# Designing a nanobody against ATP synthase subunit epsilon

The target is F0F1 ATP synthase subunit epsilon from Psychroflexus.

Target sequence: MHLEIVSPEDIILSEEVKSVSVPGMSGEFQILDNHAPVVSVLQKGTIKLDSSVTLPKKSKDKFYEKESKYNFDISGGVIELQDNKVVILID

Starting nanobody, numbered sequentially rather than by an antibody scheme: QVQLAESGGGLVQPGGSLRLSCSASGGNSRFWSMGWYRQAPGKQRELVASIISVLLRDTNYADSVKGRFTISRDNVEKRVYLEMNNLKPEDTAVYYCNAQYLSREYWGQGTQVTVSS

This is the structural model for those sequences.
Amino acid sequence: MHLEIVSPEDIILSEEVKSVSVPGMSGEFQILDNHAPVVSVLQKGTIKLDSSVTLPKKSKDKFYEKESKYNFDISGGVIELQDNKVVILID
Amino acid sequence: QVQLAESGGGLVQPGGSLRLSCSASGGNSRFWSMGWYRQAPGKQRELVASIISVLLRDTNYADSVKGRFTISRDNVEKRVYLEMNNLKPEDTAVYYCNAQYLSREYWGQGTQVTVSS
Repeated sequence: MHLEIVSPEDIILSEEVKSVSVPGMSGEFQILDNHAPVVSVLQKGTIKLDSSVTLPKKSKDKFYEKESKYNFDISGGVIELQDNKVVILID
Repeated sequence: QVQLAESGGGLVQPGGSLRLSCSASGGNSRFWSMGWYRQAPGKQRELVASIISVLLRDTNYADSVKGRFTISRDNVEKRVYLEMNNLKPEDTAVYYCNAQYLSREYWGQGTQVTVSS
């Protein structure tokens, strides 16, 4: 599935991923391929990607590795998924 | 800095058509919503039409414009359009482009639409 993580100023990540975990309002949840359409508010927490993802050089410093996953801390946002496309809007 | 600019307003006779355009500059072009509001003299600003969400592109219209107005969005060009058909004198207002990114809200300067014989 294709994942975009965006900020008001820039696109932080635009890559093919196997999975993404996000901090939903009711707790962390994971998105895999062929997931049903979703629109959800995200709380403060961590976006997690599997370590097979290629991080762009300009954004690599925003991620840290933990438990064989790339981690990216956010203060909140919105996630939208449709047709194996995922867009995460953050501040 | 995100900036919105409207164009396409003008004077048109009842029953006529206009196409408004709004362009966004600055930022990443991934607005949660984009849309059009209008304000007639002495009245409150009201929603005309909006497109919500980046992927689903869910459209909403004021009851007074349903079937006559059509909103569309071009994310590549960072634009939103309002096709206005069968215009009526009560559509006379300043039309404002609006965009929202999470809790951030942006407004254009407005474009005058006047429907008069």

All structures and changes in binding here are computed, not measured.

## CDR2 and the neighbouring loops

Trial 1 makes S53R, L55R and L56D in CDR2. All three original residues hydrogen bond to target Glu80, and Leu55 also lies along the target's Glu80, Leu81, Gln82, Lys85 and Val87. Predicted binding after these mutations is reduced, so the starting design remains the reference, the best so far. Both arginines only graze Glu80, and binder Asp56 puts a negative charge beside it. Lost hydrogen bonds, lost packing and repulsion probably all contribute.

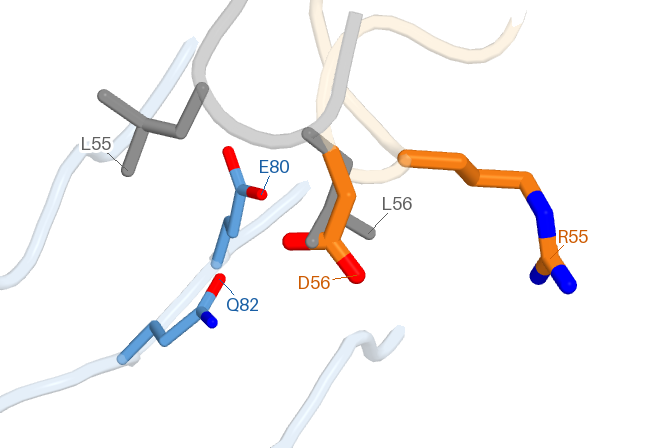
L55R and L56D near target Glu80 and Gln82, with the old binder overlaid on the new pose, old side chains gray, new ones orange and target residues blue. Throughout, dashed lines are the polar contacts of just the one model drawn; the discussion ignores those that don't recur across predictions.

Trial 2 combines R30H, S53Y and L102I. In CDR1, Arg30 forms a salt bridge with target Glu4. Ser53 bonds to target Glu80, and CDR3's Leu102 covers target Gly77, Val78 and Leu89 through Asp91. The computed verdict is neutral, and the reference stays. His30 hydrogen bonds to Glu4, Tyr53 reaches target Val39, and Ile102 keeps only Leu89 and Ile90, so gains may offset losses.

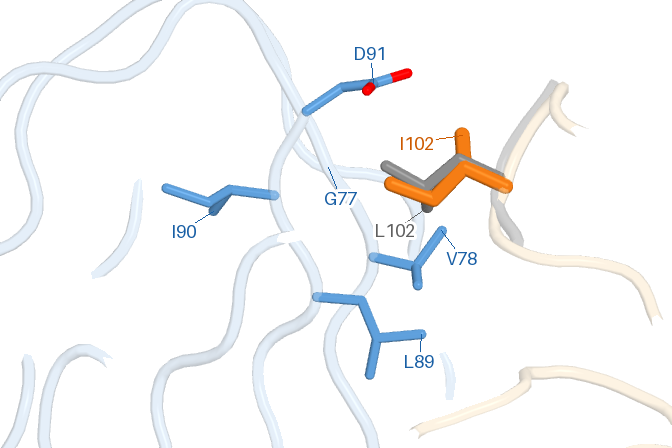
L102I beside target Gly77, Val78, Leu89, Ile90 and Asp91.

Trial 3 tries N28P, R30Y, L56G and Y101F. Asn28 hydrogen bonds to the target backbone at Ser7 and Pro8, Arg30 pairs with target Glu4, and Leu56 touches target Gln82. Tyr101 spans the target's Val6 to Pro8, Leu89 and Ile90, with backbone-directed hydrogen bonds. This mutant should bind about as well as the reference, which stays. Pro28 rests on Pro8, Tyr30 bonds to Glu4, and Phe101 preserves the packing without a hydroxyl, suggesting that the ring matters more.

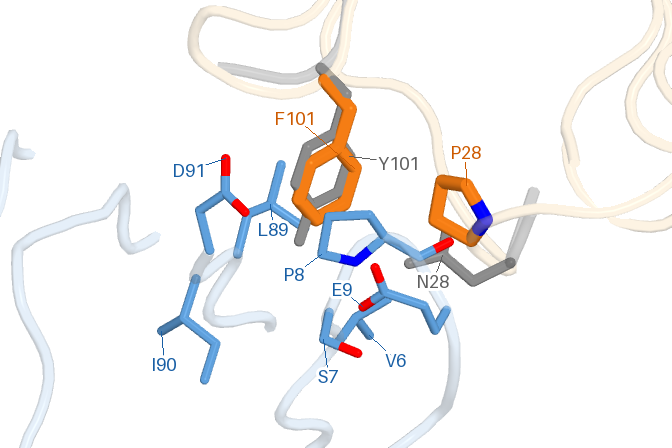
Y101F and N28P near target Val6 to Glu9 and Leu89 to Asp91.

## CDR3, CDR1 and the target's nonpolar patch

Trial 4 brings R30Y, S53N and Y101S, replacing the partners of target Glu4 and Glu80 and the ring over target Val6 and Leu89. The complex is predicted to form less readily. Ser101 touches target Pro8 and bonds to Asp91, while binder Leu102 slips off target Leu89 and Ile90. A small polar residue likely leaves this nonpolar patch poorly covered.

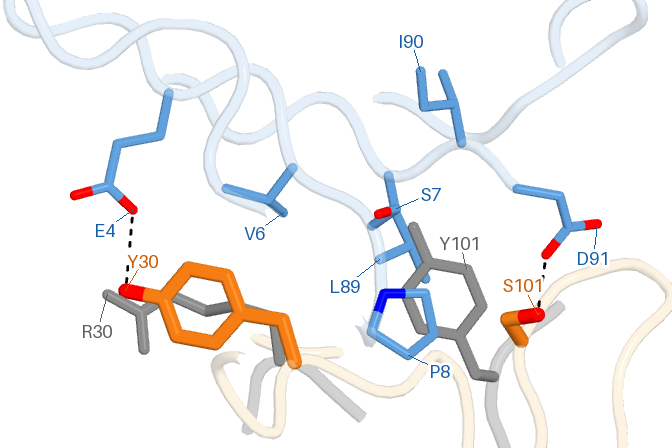
Y101S and R30Y near target Glu4, Val6, Pro8, Leu89 and Asp91.

Trial 5 makes G27T, L55F, L56F and L102A. Gly27 skims target Pro8 and Glu9, the CDR2 leucines hold the target's Glu80 strand, and Leu102 bridges target Val78 and Ile90. Together the mutations are expected to hinder binding. Thr27 bonds to Pro8, Phe55 keeps leucine's contacts and Phe56 reaches target Pro37 and Val39. However, Ala102 retains only target Leu89, and binder Arg104 loses its salt bridge to target Asp91, so the cost may lie in CDR3.

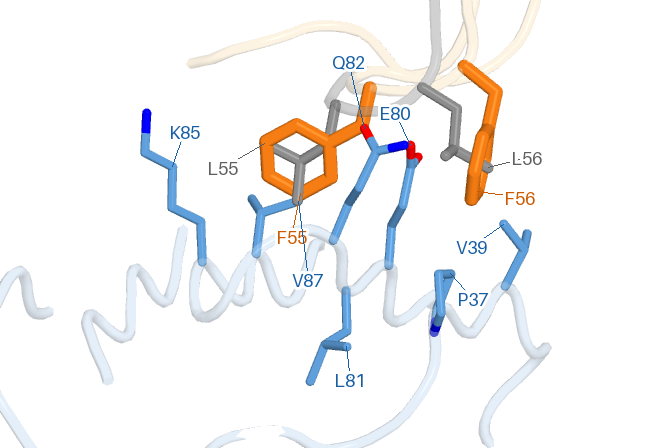
L55F and L56F against target Pro37, Val39, Glu80 to Gln82, Lys85 and Val87.

Trial 6 is R30S alone, removing the arginine that pairs with target Glu4 and leans on Val6. The variant is modelled as an equally effective binder, and the reference stays. Ser30 makes no lasting contact, but binder Phe31 now covers target Glu4, Val6 and Ile11, perhaps compensating. The salt bridge looks dispensable.

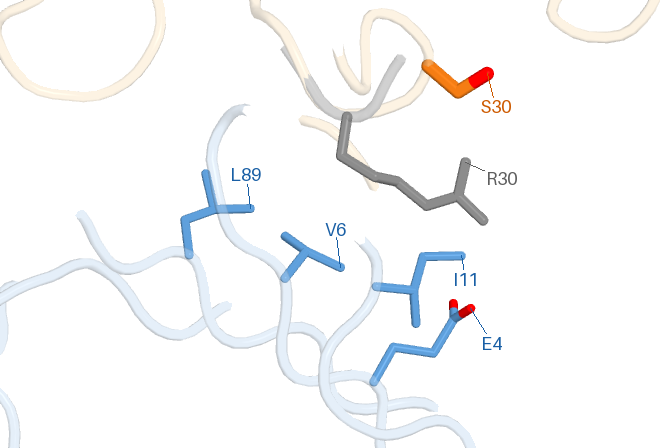
R30S near target Glu4, Val6, Ile11 and Leu89.

Trial 7 is Y101V, replacing the ring that spans target Val6 to Pro8, Leu89 and Ile90. Predicted binding falls sharply. No reliable pose emerges, so there are no new contacts to read. Valine is nonpolar, but presumably too short to fill the site.

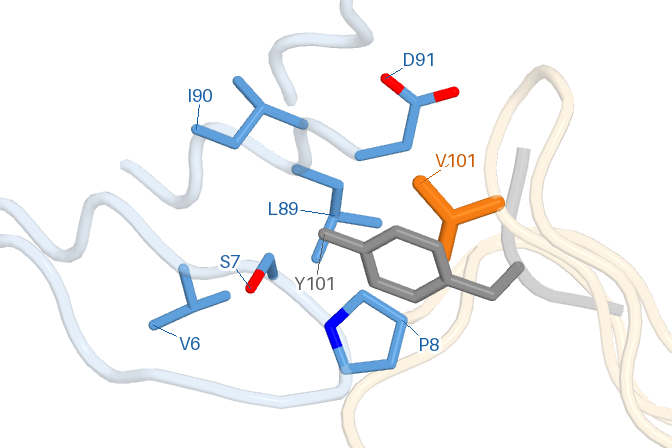
Y101V with target Val6 to Pro8 and Leu89 to Asp91.

Trial 8 combines N28P, W32Y, L56F and Y101F. Asn28 and Tyr101 bond to the target backbone around Pro8, Trp32 covers target Val39, Val78 and Leu89, and Leu56 touches target Gln82. The computed verdict is favorable, and all four carry into the new reference. Pro28 and Phe101 pack on Pro8, Tyr32 meets target Glu80 and Leu89, and Phe56 extends over target Pro37 to Val39. That added nonpolar coverage is a plausible reason, though no mutation is isolated.

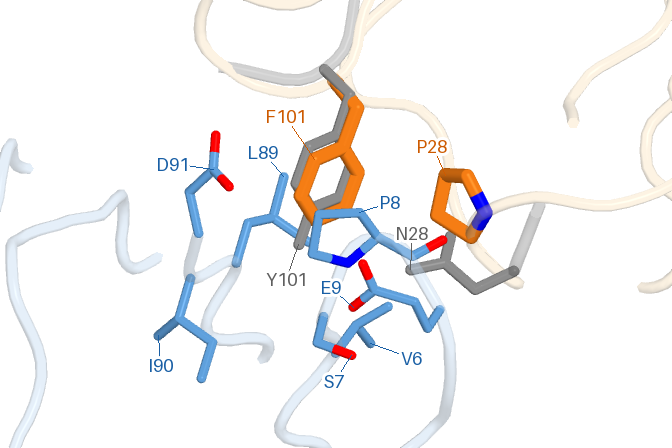
Y101F and N28P beside target Val6 to Glu9 and Leu89 to Asp91.

## The Glu80 strand and the Asp91 end

Trial 9 makes R30Y, S33A, S53G and F56G. Arg30 and Ser53 engage target Glu4 and Glu80, Ser33 has no steady partner, and Phe56 covers target Pro37 to Val39 and Gln82. The mutant should bind less avidly than the reference. Tyr30 still bonds to Glu4, Ala33 stays clear and Gly53 grazes Glu80. Gly56 offers only a backbone bond to Glu80, so losing the ring is the likeliest cost.

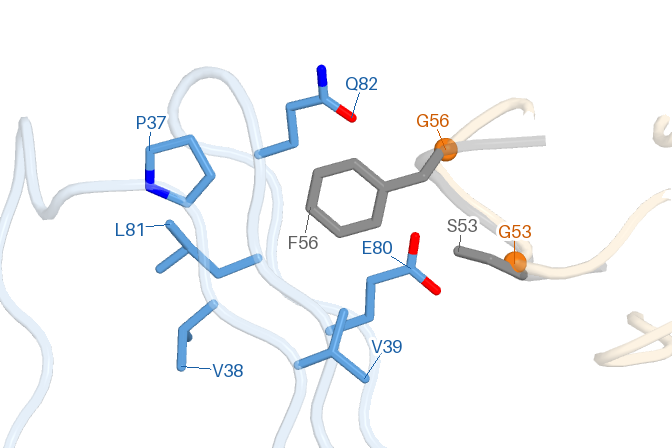
F56G and S53G near target Pro37 to Val39 and Glu80 to Gln82.

Trial 10 tries G27D, Y32M, L102P and R104S. Gly27 skims target Glu9, Tyr32 touches target Glu80 and Leu89, Leu102 reaches target Ile90 and Asp91, and Arg104 pairs with that aspartate. The modelled complex forms less readily. Asp27 gains little, Met32 shifts to target Val78, Pro102 lets go of Ile90 and Asp91, and Ser104 trades the salt bridge for a hydrogen bond. A looser CDR3 could explain this.

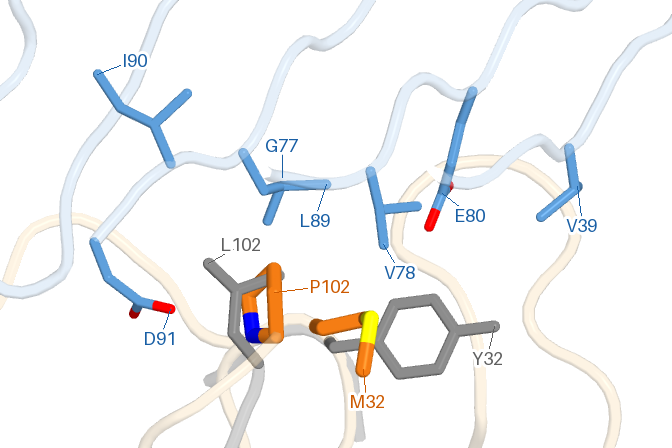
L102P and Y32M near target Val78, Glu80 and Leu89 to Asp91.

Trial 11 introduces V54A, F101L and R104P. Val54 touches target Val87 and bonds to Glu80, Phe101 covers target Val6 to Pro8 and Leu89, and Arg104 pairs with target Asp91. These mutations are predicted to hinder binding severely. The model finds no convincing pose. Blame cannot be apportioned, but the result fits a need for a ring at 101.

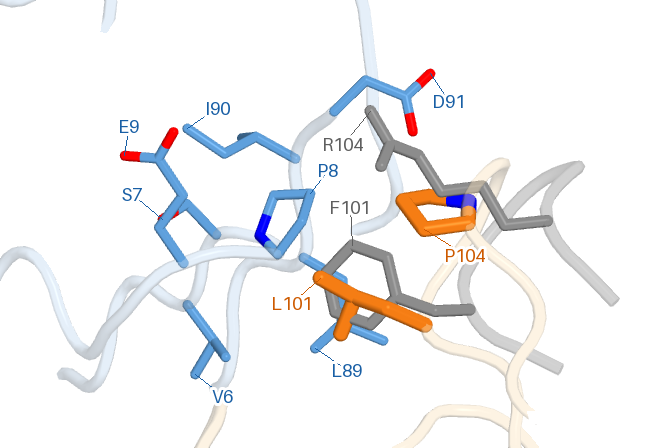
F101L and R104P with target Val6 to Glu9 and Leu89 to Asp91.

Trial 12 makes Y32M, F56E and L102I, whose original residues lie on target Glu80 and Leu89, Pro37 to Val39, and Gly77 and Val78, respectively. The variant is expected to be a weaker binder. Met32 keeps only Leu89, Ile102 leaves Gly77 and Val78, and Glu56 finds no stable partner. An acid probably suits neither the nonpolar surface nor nearby target Glu80.

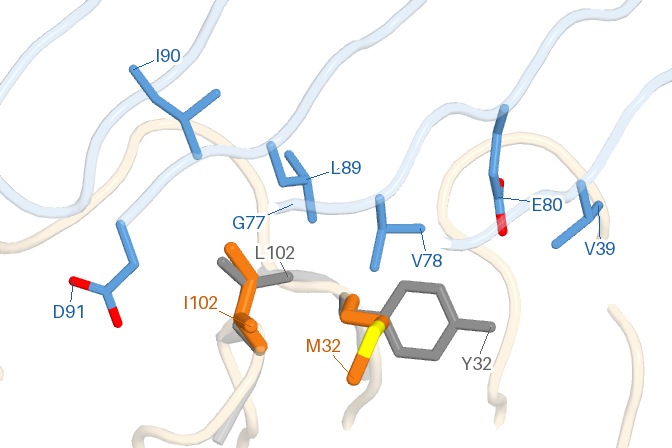
L102I and Y32M beside target Val39, Gly77, Val78, Glu80 and Leu89.

Trial 13 changes CDR2 with I52V, S53G and D58T. Only Ser53 has a steady contact, its hydrogen bond to target Glu80. Predicted binding improves, and all three join the reference. Gly53 hardly touches Glu80, Val52 and Thr58 stay clear, and binder Tyr32 picks up target Val78. The contacts do not really explain the gain. Easier loop geometry or one less negative charge might.

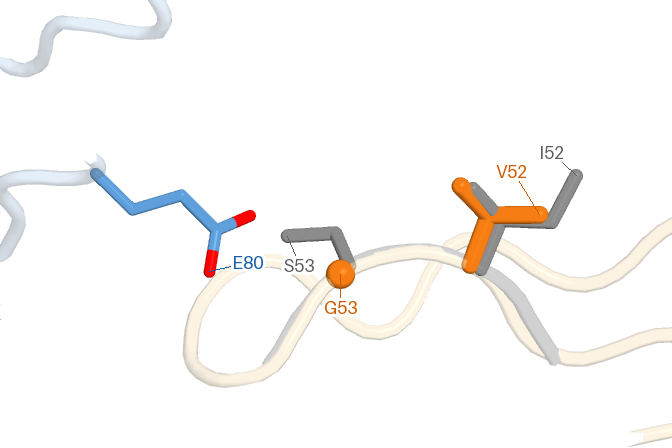
S53G and I52V near target Glu80.

## CDR1 and the Pro8 turn

Trial 14 combines P28R, V54N, L102F and R104H. Pro28 rests on target Pro8, Val54 on target Val87, and Leu102 on target Leu89 and Ile90, while Arg104 pairs with target Asp91. The computed verdict is strongly unfavorable. Arg28 forms a salt bridge with target Asp10 but approaches the like charge of target Lys58. Asn54 loses Val87, Phe102 leaves Leu89 and Ile90, and His104 only brushes Asp91. These losses apparently outweigh the new ion pair.

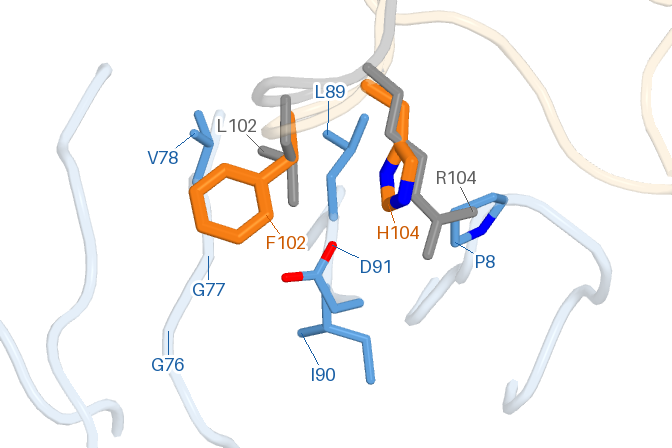
L102F and R104H near target Pro8, Gly76 to Val78 and Leu89 to Asp91.

Trial 15 is S29V, at a serine touching target Ile11. The mutant should bind more avidly, and it becomes the reference. Val29 itself makes no steady contact. Instead, binder Pro28 adds target Val6, Glu9 and Asp10, and binder Tyr32 moves to hydrogen bond with the backbone of target Pro8. The benefit seems indirect, through a reseated CDR1.

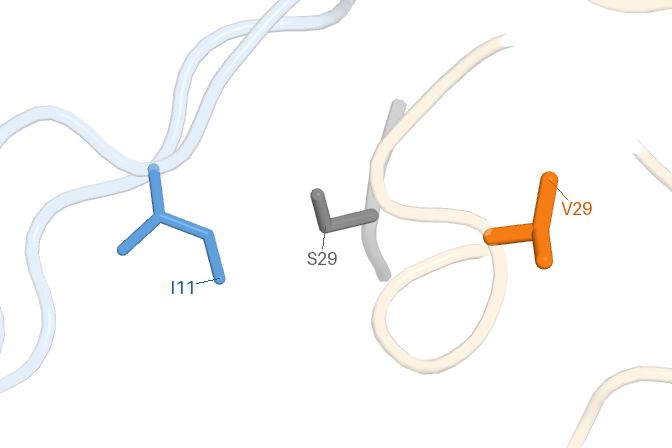
S29V near target Ile11.

Trial 16 makes V29S, Y32R and F56L. Val29 is out of contact, Tyr32 holds target Pro8, and Phe56 touches target Pro37, Val39, Leu81 and Gln82. The complex is predicted to form less readily. Arg32 pairs with target Glu80 and Leu56 keeps similar packing, but Ser29 returns to target Ile11 and binder Pro28 loses its added contacts. Undoing the CDR1 arrangement is the probable cost.

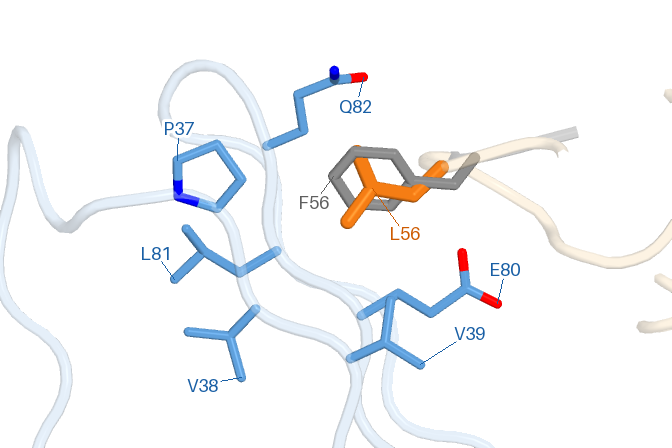
F56L against target Pro37 to Val39 and Glu80 to Gln82.

Trial 17 restores starting residues with P28N, Y32W, G53S and F56L. Pro28 and Tyr32 sit on target Pro8, Gly53 skims target Glu80, and Phe56 reaches target Pro37 and Val39. The set is expected to hinder binding greatly. Asn28, Trp32 and Ser53 all make hydrogen bonds, yet Leu56 packs only on target Gln82, and binder Phe31 and Val54 lose target Leu89 and Val87, respectively. The bonds seem unable to replace that packing.

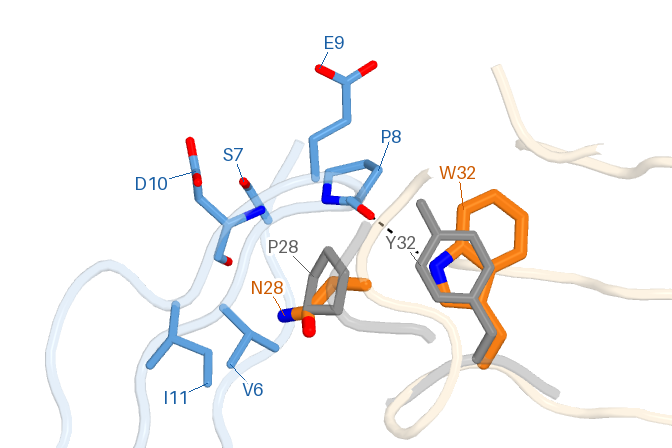
P28N and Y32W beside target Val6 to Ile11.

Trial 18 tries P28A, R30P, G53A and F101V. Pro28 and Phe101 both cover target Val6 and Pro8, Arg30 pairs with target Glu4, and Gly53 skims target Glu80. The variant is modelled as a much weaker binder. Ala28 and Val101 both lose Val6, Pro30 and Ala53 make only glancing contact, and binder Phe31 leaves target Glu4, Val6 and Ile11. Given trial 7, Val101 is the leading suspect.

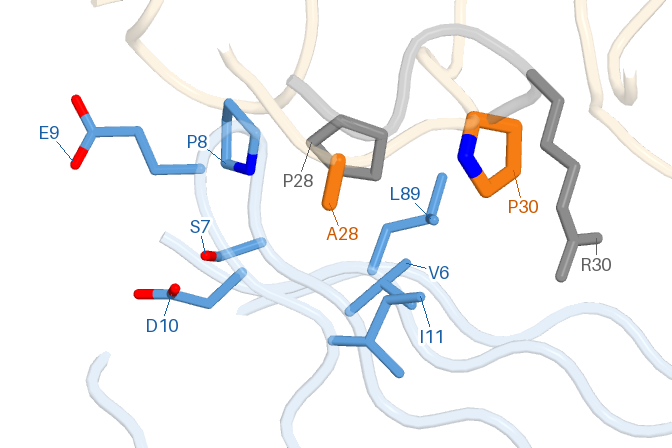
P28A and R30P near target Val6 to Ile11 and Leu89.

## The whole interface

The best design comes from trial 15 and carries N28P, S29V, W32Y, I52V, S53G, L56F, D58T and Y101F. It is predicted to bind far better than the start, with a confidently modelled interface.

Final sequence: QVQLAESGGGLVQPGGSLRLSCSASGGPVRFYSMGWYRQAPGKQRELVASIVGVLFRTTNYADSVKGRFTISRDNVEKRVYLEMNNLKPEDTAVYYCNAQFLSREYWGQGTQVTVSS

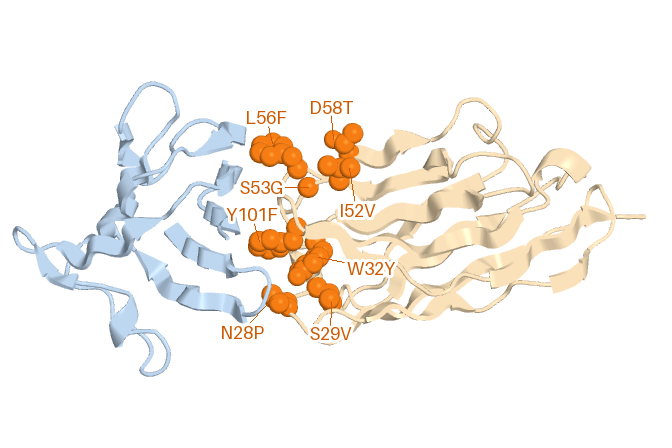
The final complex, with the target pale blue, the binder pale orange and side chains that differ from the start as orange spheres.

The predictions favor broad nonpolar coverage of this target's strands. The clearest preference is an aromatic ring at binder position 101, over target Val6 to Pro8 and Leu89. Leucine suits 102, spanning target Val78 and Ile90, and arginine suits 104, pairing with target Glu9 and Asp91, though neither was varied alone.

In CDR2, the favored arrangement has Val54, Leu55 and Phe56 making backbone hydrogen bonds to target Glu80, with side chains covering target Val87, Leu81, Pro37 and Val39. In CDR1, Pro28 and Tyr32 hold the target's Pro8 turn, Phe31 covers target Val6 and Leu89, and Val29 appears to position the loop. Position 30 is more forgiving.

The predictions argue against small or aliphatic residues at 101 and, less directly, against acids at 56 and trading nonpolar packing for extra hydrogen bonds or salt bridges.